Target, a TGS domain-containing protein from Rathayibacter (possibly a single domain of it): MKRVEITYGGKPYSLHDTTAAAVRESVEKALDGSASRWLTVNQGEGEPRETSILITPGVAFAVADVAH

Starting binder, a 126-residue nanobody (VHH): EVQLVESGGGLVQPGGSLRLSCAASGFTVDDYSMSWVRQAPGKGLEWIGRISLDGDTDYNPSLKSLVTISRDNSKNTLYLQMNSLRAEDTATYYCARQPVGVPEREYYSPDALDYWGQGTTVTVSS

Folding the sequences together gives this model.
Amino acid sequence: MKRVEITYGGKPYSLHDTTAAAVRESVEKALDGSASRWLTVNQGEGEPRETSILITPGVAFAVADVAH
Amino acid sequence: EVQLVESGGGLVQPGGSLRLSCAASGFTVDDYSMSWVRQAPGKGLEWIGRISLDGDTDYNPSLKSLVTISRDNSKNTLYLQMNSLRAEDTATYYCARQPVGVPEREYYSPDALDYWGQGTTVTVSS
């Protein structure tokens, strides 16, 4: 199953069943006000612990596809 | 801009089959999980099933034997094949896109879907 790695505020998170392109679109829509500024992501390994992060220009956000 | 357009609905006799199409624009259909949802007249939304980025499908257990979801990435189009149709299958059928970050427990929920088509109506009547 495809997944991405996210770095938010210097901390690692992940999402599965998505691509970096889809995440970038979600972030862009959050920043322009056409979608929620909250993104639900997973923290930890294997057993997901849901965390909501606030999309804001003030916190560094990076996303990458996970290579196999 | 994201747009979804359903087609292929119409009048069909009981026991018949029908294939619905959902043409996507503004995004690549295999970059997102996609769902089919229906709403019978005067009823709530009923989730039919989904197809993941990798092509894995997951169906409403009550409909699993009657429906098949597929997609053609070269046409950026999602399909719903329906067989053995009955009067209770009369509904408006929608395709919808699953947003990023939907937890697995919400995959079956229509409330978790962000972009919807306008729907195509299927009427099953003798």

The site comprises target helix residues A21, A22, V23, E25, S26 and K29, strand residues L15, L39, T40 and E50, and loop residues M1, K2, D17, T18 and T19. Numbering is sequential along each chain and follows no antibody scheme. All mutations are in the binder, and target residues are labelled as such. Every structure and binding effect described here is computed, not measured. Each design is made from, and compared with, the best one so far, called the parent.

## Design 1: D111S

D111 lies in CDR3 and has no assignable contacts, because the starting binder cannot be placed reliably on the target. With D111S, predicted binding holds about steady. Removing this charge leaves the placement unresolved, and the starting binder remains the parent.

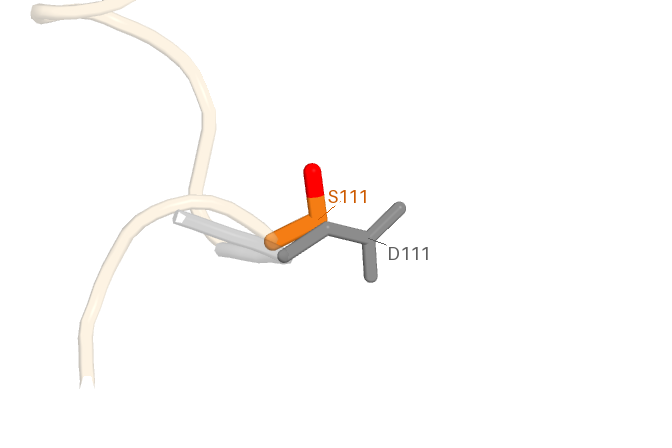
Close-up of D111S, with the old side chain gray and the new one orange; target residues, blue in close-ups, are too distant to be drawn here. Only one of the repeated predictions is pictured each time, with dashes for its possible hydrogen bonds; only those that persist from model to model count as bonds in the text.

## Design 2: S33A

S33A removes a hydroxyl from a CDR1 residue that likewise has no defined partner. Introducing it into the binder keeps the predicted affinity roughly where it was. No dependable binding mode emerges, and the mutation is set aside.

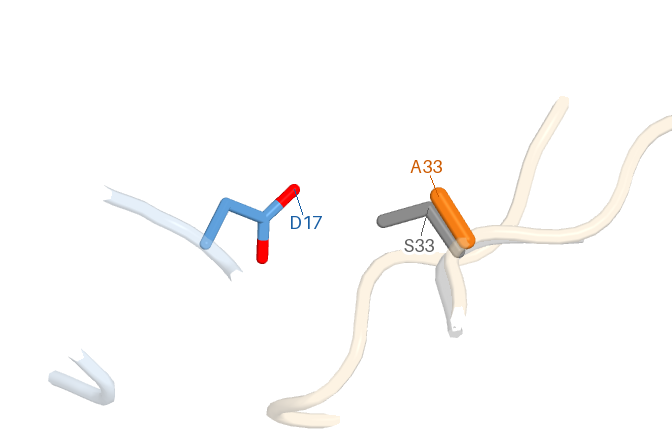
S33A is shown with target D17.

## Design 3: D58Y/E104S

D58Y/E104S replaces acidic residues in CDR2 and CDR3, respectively, neither with known contacts. For this variant, binding to the target is predicted to improve. The binder now adopts a defined pose, in which S104 hydrogen-bonds to target E50 through backbone and side chain, while Y58 only grazes target M1. A glutamate at 104 would plausibly repel target E50, although the mutations are not tested separately. Both are carried forward.

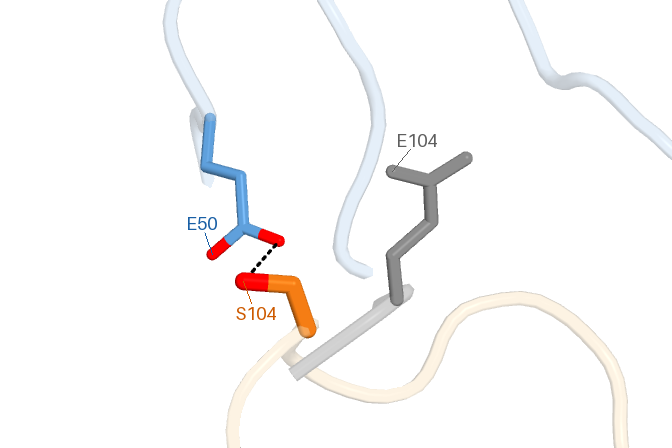
E104S is shown with target E50, with the old binder laid onto the new pose.

## Design 4: V100L

V100, in CDR3, rests against A22 of the target helix. If V100L were made, binding would be expected to be severely compromised. The variant has no reliable pose, which suggests that the space against the helix suits a compact valine but not the longer leucine. The parent is retained.

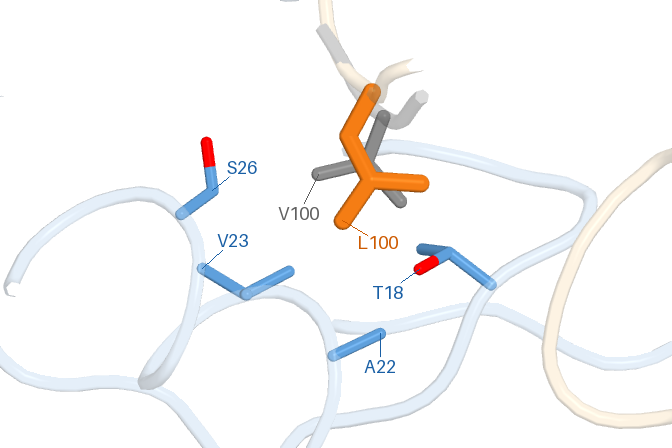
V100L is shown with target T18, A22, V23 and S26.

## Design 5: R97K/G101L

Both mutations fall in CDR3. R97 forms a salt bridge with target E25 while lying near the like charge of target K29, and G101 makes a backbone-to-backbone hydrogen bond with target T40. Once R97K/G101L is introduced, the modelled interaction weakens sharply. The binder can no longer be placed with confidence. Leucine may obstruct the close backbone approach, or lysine may reproduce the arginine's geometry poorly. Neither is kept.

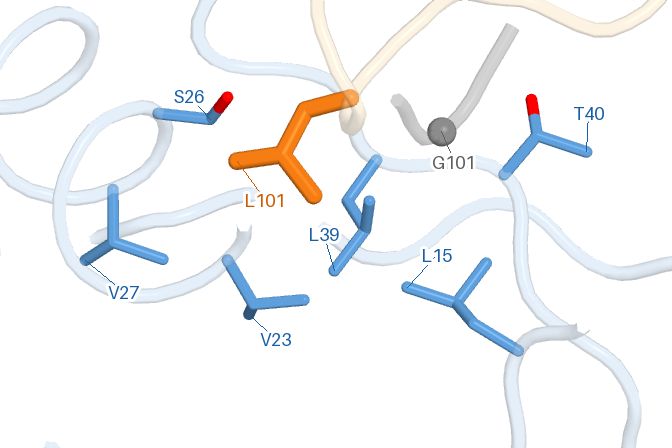
G101L is shown with target L15, V23, S26, V27, L39 and T40.

## Design 6: Y32R/D54Y

Y32, in CDR1, lies against target A22 and hydrogen-bonds to target E25. D54, in CDR2, contacts target M1 and hydrogen-bonds to the backbone of target M1 and K2. Y32R/D54Y is a large predicted loss for binding. With no defined pose to inspect, the cause could be lost aromatic packing on the helix, added bulk at the target's N-terminal end, or both. The parent stands.

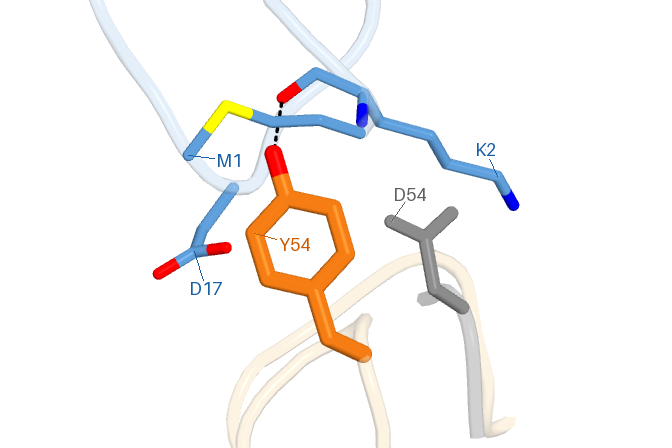
D54Y is shown with target M1, K2 and D17.

## Design 7: V29F/Q98Y

V29 in CDR1 and Q98 in CDR3 make no persistent contact with the target. With V29F/Q98Y, predicted binding improves.

Neither aromatic residue engages the target steadily, but the interface shifts. D31 now packs against and hydrogen-bonds to target T19, and S33 hydrogen-bonds to target D17. Meanwhile, L53 loses its packing with target K2, R97 its salt bridge with target E25, and G101 its backbone bond with target T40. The pair may reshape the loops, though this exchange of contacts does not itself explain the gain. This design becomes the parent.

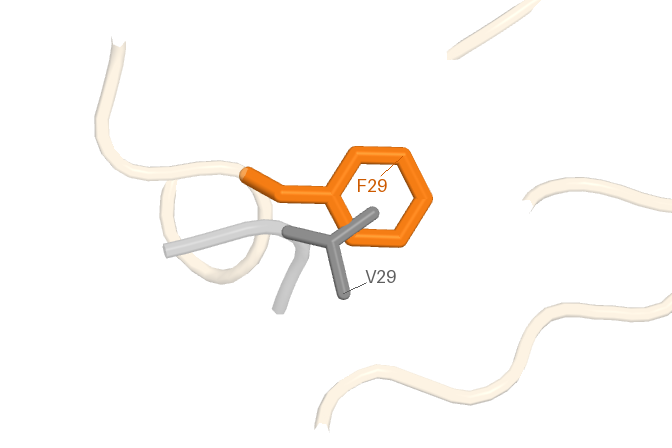
V29F is shown, with no target residue near enough to draw.

## Design 8: Y32A/G101T

Y32 still engages target A22 and E25, while G101 lightly brushes target L15, L39 and T40. Introducing Y32A/G101T into the binder greatly lowers its predicted affinity. No trustworthy pose remains. Alanine lacks the tyrosine's ring and hydroxyl, and a branched threonine may crowd the target strands, so either could be responsible. The pair is discarded.

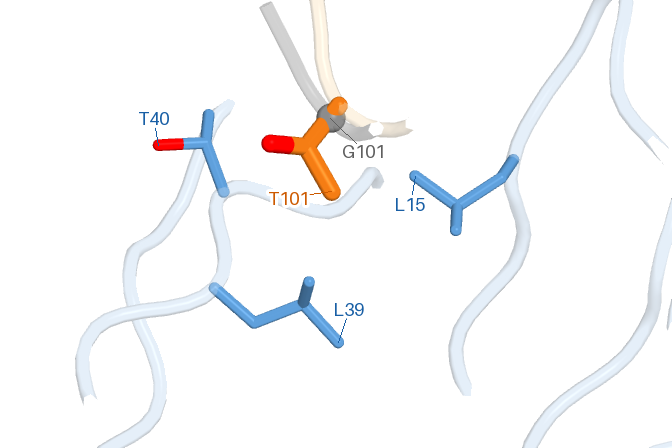
G101T is shown with target L15, L39 and T40.

## Design 9: D31L/G101N

D31, in CDR1, packs against and hydrogen-bonds to target T19, and G101 skims the target strands. For the D31L/G101N variant, binding is predicted to deteriorate markedly. The binder's placement becomes uncertain. A leucine side chain cannot make the aspartate's hydrogen bond, and asparagine may need more room than position 101 offers. The parent is unchanged.

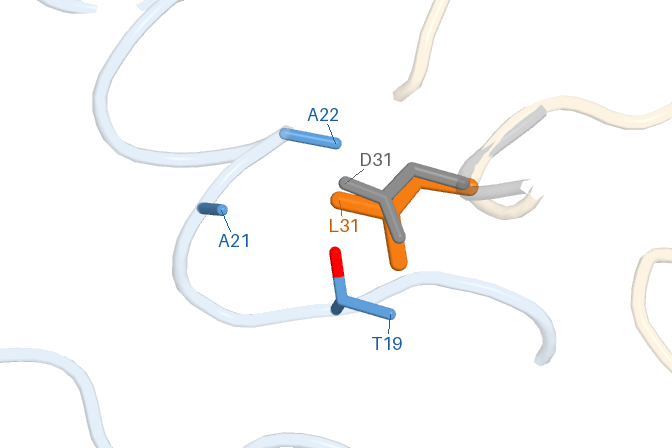
D31L is shown with target T19, A21 and A22, with the variant laid onto the earlier design's pose.

## Design 10: D31V/S33H

In the parent's CDR1, D31 hydrogen-bonds to target T19 and S33 to target D17. If D31V/S33H were made, binding would be expected to suffer.

V31 now leans on target A22, while H33 packs against target D17 and bonds to its backbone. T28 gains hydrogen bonds to target E25, and L53 regains target K2. However, target D17 loses its salt bridge with binder R50 and its packing and backbone hydrogen bond from binder L53. The histidine may displace more useful partners, though the lost bond to target T19 could also matter. Neither mutation is kept.

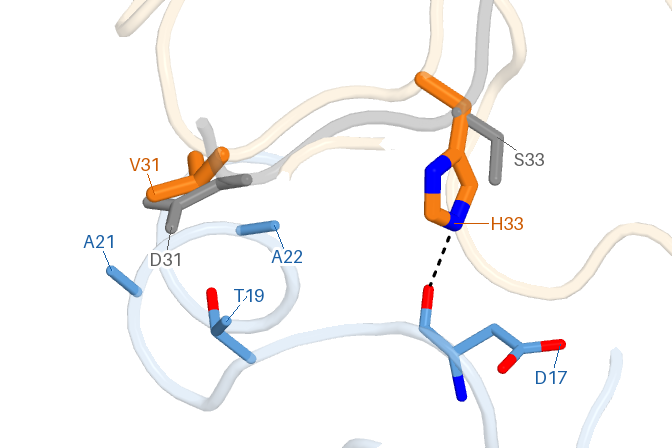
D31V/S33H is shown with target D17, T19, A21 and A22.

## Design 11: Y32L/G101M

Y32L/G101M puts aliphatic side chains where Y32 meets target A22 and E25 and where G101 lies beside the target strands. Once it is introduced, the computed interaction weakens greatly. The variant lacks a defined pose. Leucine cannot supply the hydrogen bond to target E25, and even a flexible methionine may be too large at 101. The parent is retained.

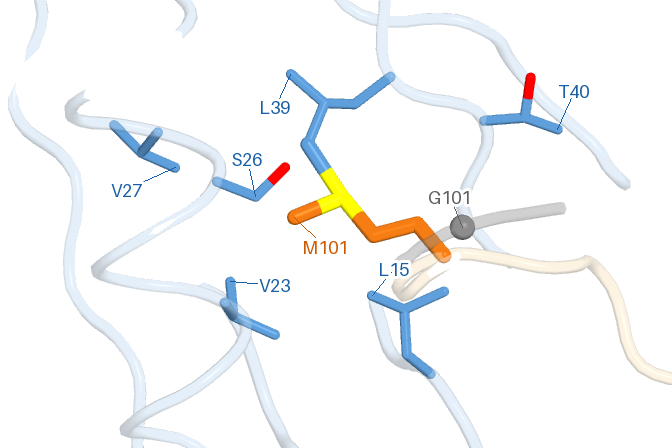
G101M is shown with target L15, V23, S26, V27, L39 and T40.

## Design 12: S33A/Y107R

S33 hydrogen-bonds to target D17, with which Y107 in CDR3 has only marginal contact. S33A/Y107R is a large predicted gain for binding.

R107 forms a salt bridge with target E50, while A33 gives up the hydrogen bond and scarcely reaches target D17. The new charge pair is the likeliest explanation. However, S33A was neutral only in a binder without a defined pose, so a contribution from it here cannot be excluded. Both mutations enter the parent.

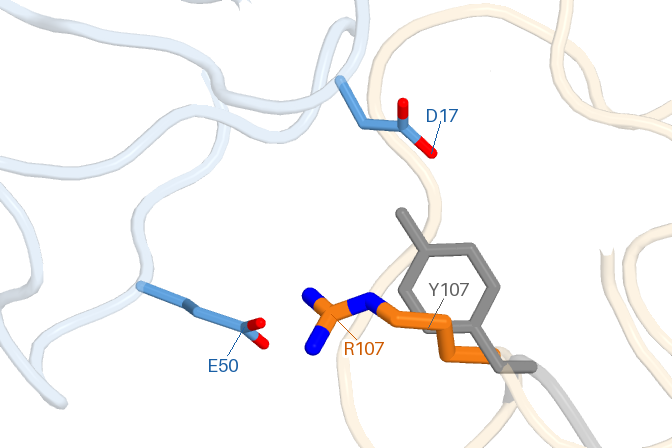
Y107R is shown with target D17 and E50.

## Design 13: G101N/S104A

G101 lightly touches target L15, L39 and T40, and S104 holds target E50 through backbone and hydroxyl. With G101N/S104A, predicted binding weakens substantially.

N101 packs against target L15 and hydrogen-bonds to the backbone of target T40, and D54 gains a bond to the backbone of target M1. A104 keeps only the backbone bond to target E50. The added contacts apparently fail to offset the missing hydroxyl, strain at 101, or both. The parent stands.

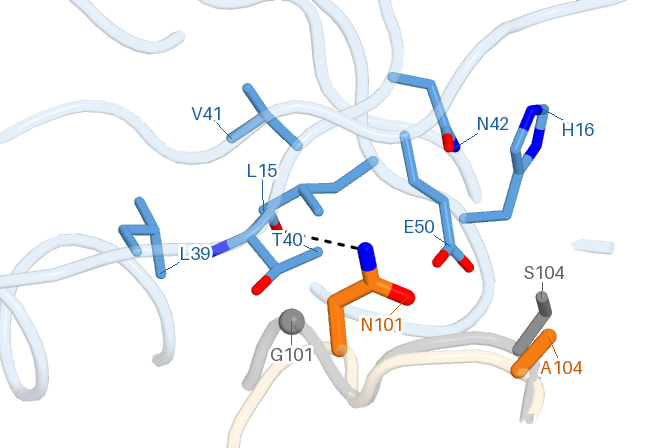
G101N/S104A is shown with target L15, H16, L39, T40, V41, N42 and E50.

## Design 14: P99A

P99, in CDR3, has no lasting contact with the target. Introducing P99A into the binder raises its predicted affinity. A99 makes no steady contact either, but G101 recovers its backbone-to-backbone hydrogen bond with target T40. Removing the proline ring plausibly frees the loop to settle against the strand. The mutation is carried forward.

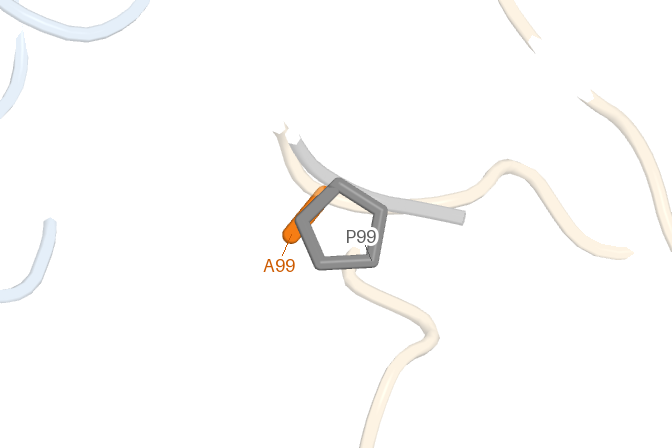
P99A is shown, with no target residue near enough to draw.

## Design 15: G101H

G101 now pairs with the backbone of target T40. For the G101H variant, modelled binding deteriorates severely. H101 packs against target L15 and T40, but the backbone bond is gone. This single mutation isolates position 101 and suggests that glycine's small size or backbone freedom is worth more than added packing, consistent with every earlier substitution there. Glycine is kept.

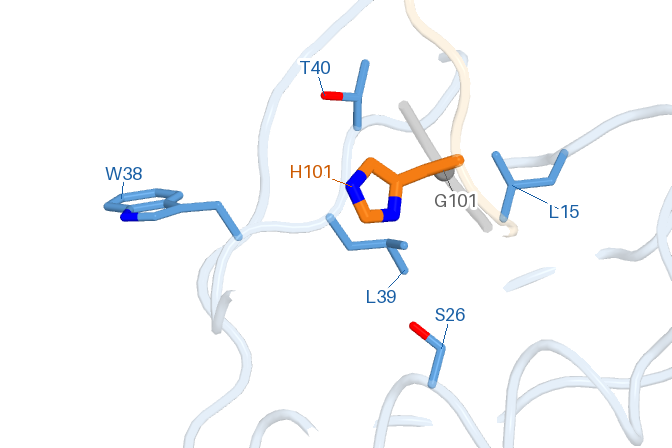
G101H is shown with target L15, S26, W38, L39 and T40.

## Design 16: D31N/Y32L

D31 engages target T19, and Y32 spans target A22 and E25. If D31N/Y32L were made, binding would be expected to be badly compromised.

N31 preserves the hydrogen bond and packing with target T19, whereas L32 hardly reaches target A22 and makes no bond to target E25. In addition, R97 comes near the like charge of target K29, and L53 loses its packing with target K2. The contacts point to loss of the tyrosine, though the charge removed at 31 may contribute. The pair is discarded.

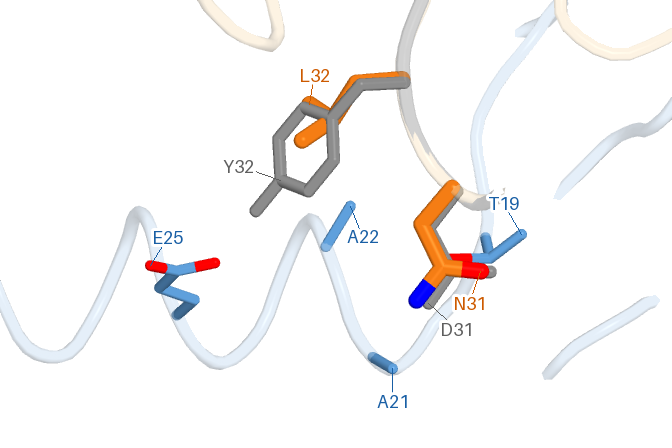
D31N/Y32L is shown with target T19, A21, A22 and E25.

## Design 17: D54Y

In this parent, D54 of CDR2 only brushes target M1 and K2. Once D54Y is introduced, the predicted interaction weakens sharply. Y54 packs against target M1, while V100 loses contact with target S26. Aspartate may complement the positive charge around target K2, or the bulky ring may shift the binder on the helix. Either reading also fits design 6. D54 is retained.

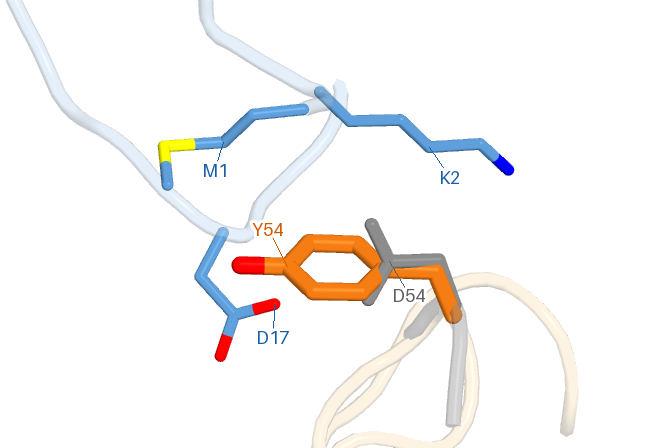
D54Y is shown with target M1, K2 and D17.

## Design 18: P103V

P103, in CDR3, sits against target T40. P103V is a large predicted loss for binding. V103 only grazes target E50, and V102 takes over the backbone bond to target T40 from G101, packing against target T40 and V41. L53 also loses its packing with target K2. The loop appears to slip by a residue, suggesting that proline holds it in register. The mutation is not kept.

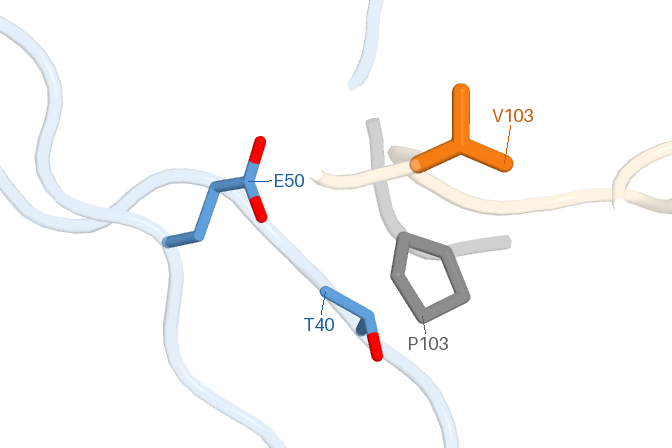
P103V is shown with target T40 and E50.

## Final design and target preferences

Design 14 is the best overall. It carries V29F/S33A/D58Y/Q98Y/P99A/E104S/Y107R, has a confidently modelled interface, and is predicted to bind far better than the starting nanobody.

Final sequence: EVQLVESGGGLVQPGGSLRLSCAASGFTFDDYAMSWVRQAPGKGLEWIGRISLDGDTYYNPSLKSLVTISRDNSKNTLYLQMNSLRAEDTATYYCARYAVGVPSRERYSPDALDYWGQGTTVTVSS

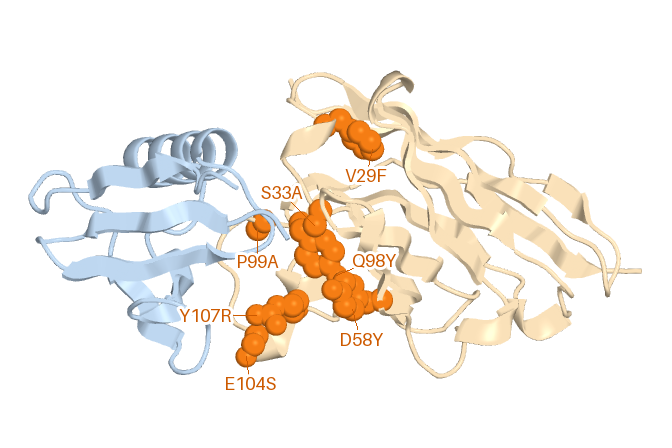
The whole final complex is shown with the target pale blue, the binder pale orange and the side chains that differ from the start as orange spheres.

The predictions favor a binder that meets the target's acidic residues with arginines and hydrogen-bond donors: R50 at target D17, R97 and Y32 at target E25, and S104 and R107 at target E50. They also favor a small polar residue such as D31 against target T19. L53 adds hydrophobic packing along target K2, D17 and T18, with a backbone bond to target D17.

In CDR3, the preferred arrangement is a compact V100 against target A22, V23 and S26, glycine at 101 for backbone pairing with target T40, and proline at 103 resting on that same threonine. Away from direct contact, alanine at 99 and the F29/Y98 pair are favored, probably through loop shape. Y58 and A33 entered with other mutations and have no demonstrated benefit of their own.

The predictions argue against a side chain at 101, leucine at 100, valine at 103 and tyrosine at 54. On the evidence of paired mutations only, they also discourage replacing Y32, placing a hydrophobic residue at 31 or histidine at 33, and using glutamate or alanine at 104.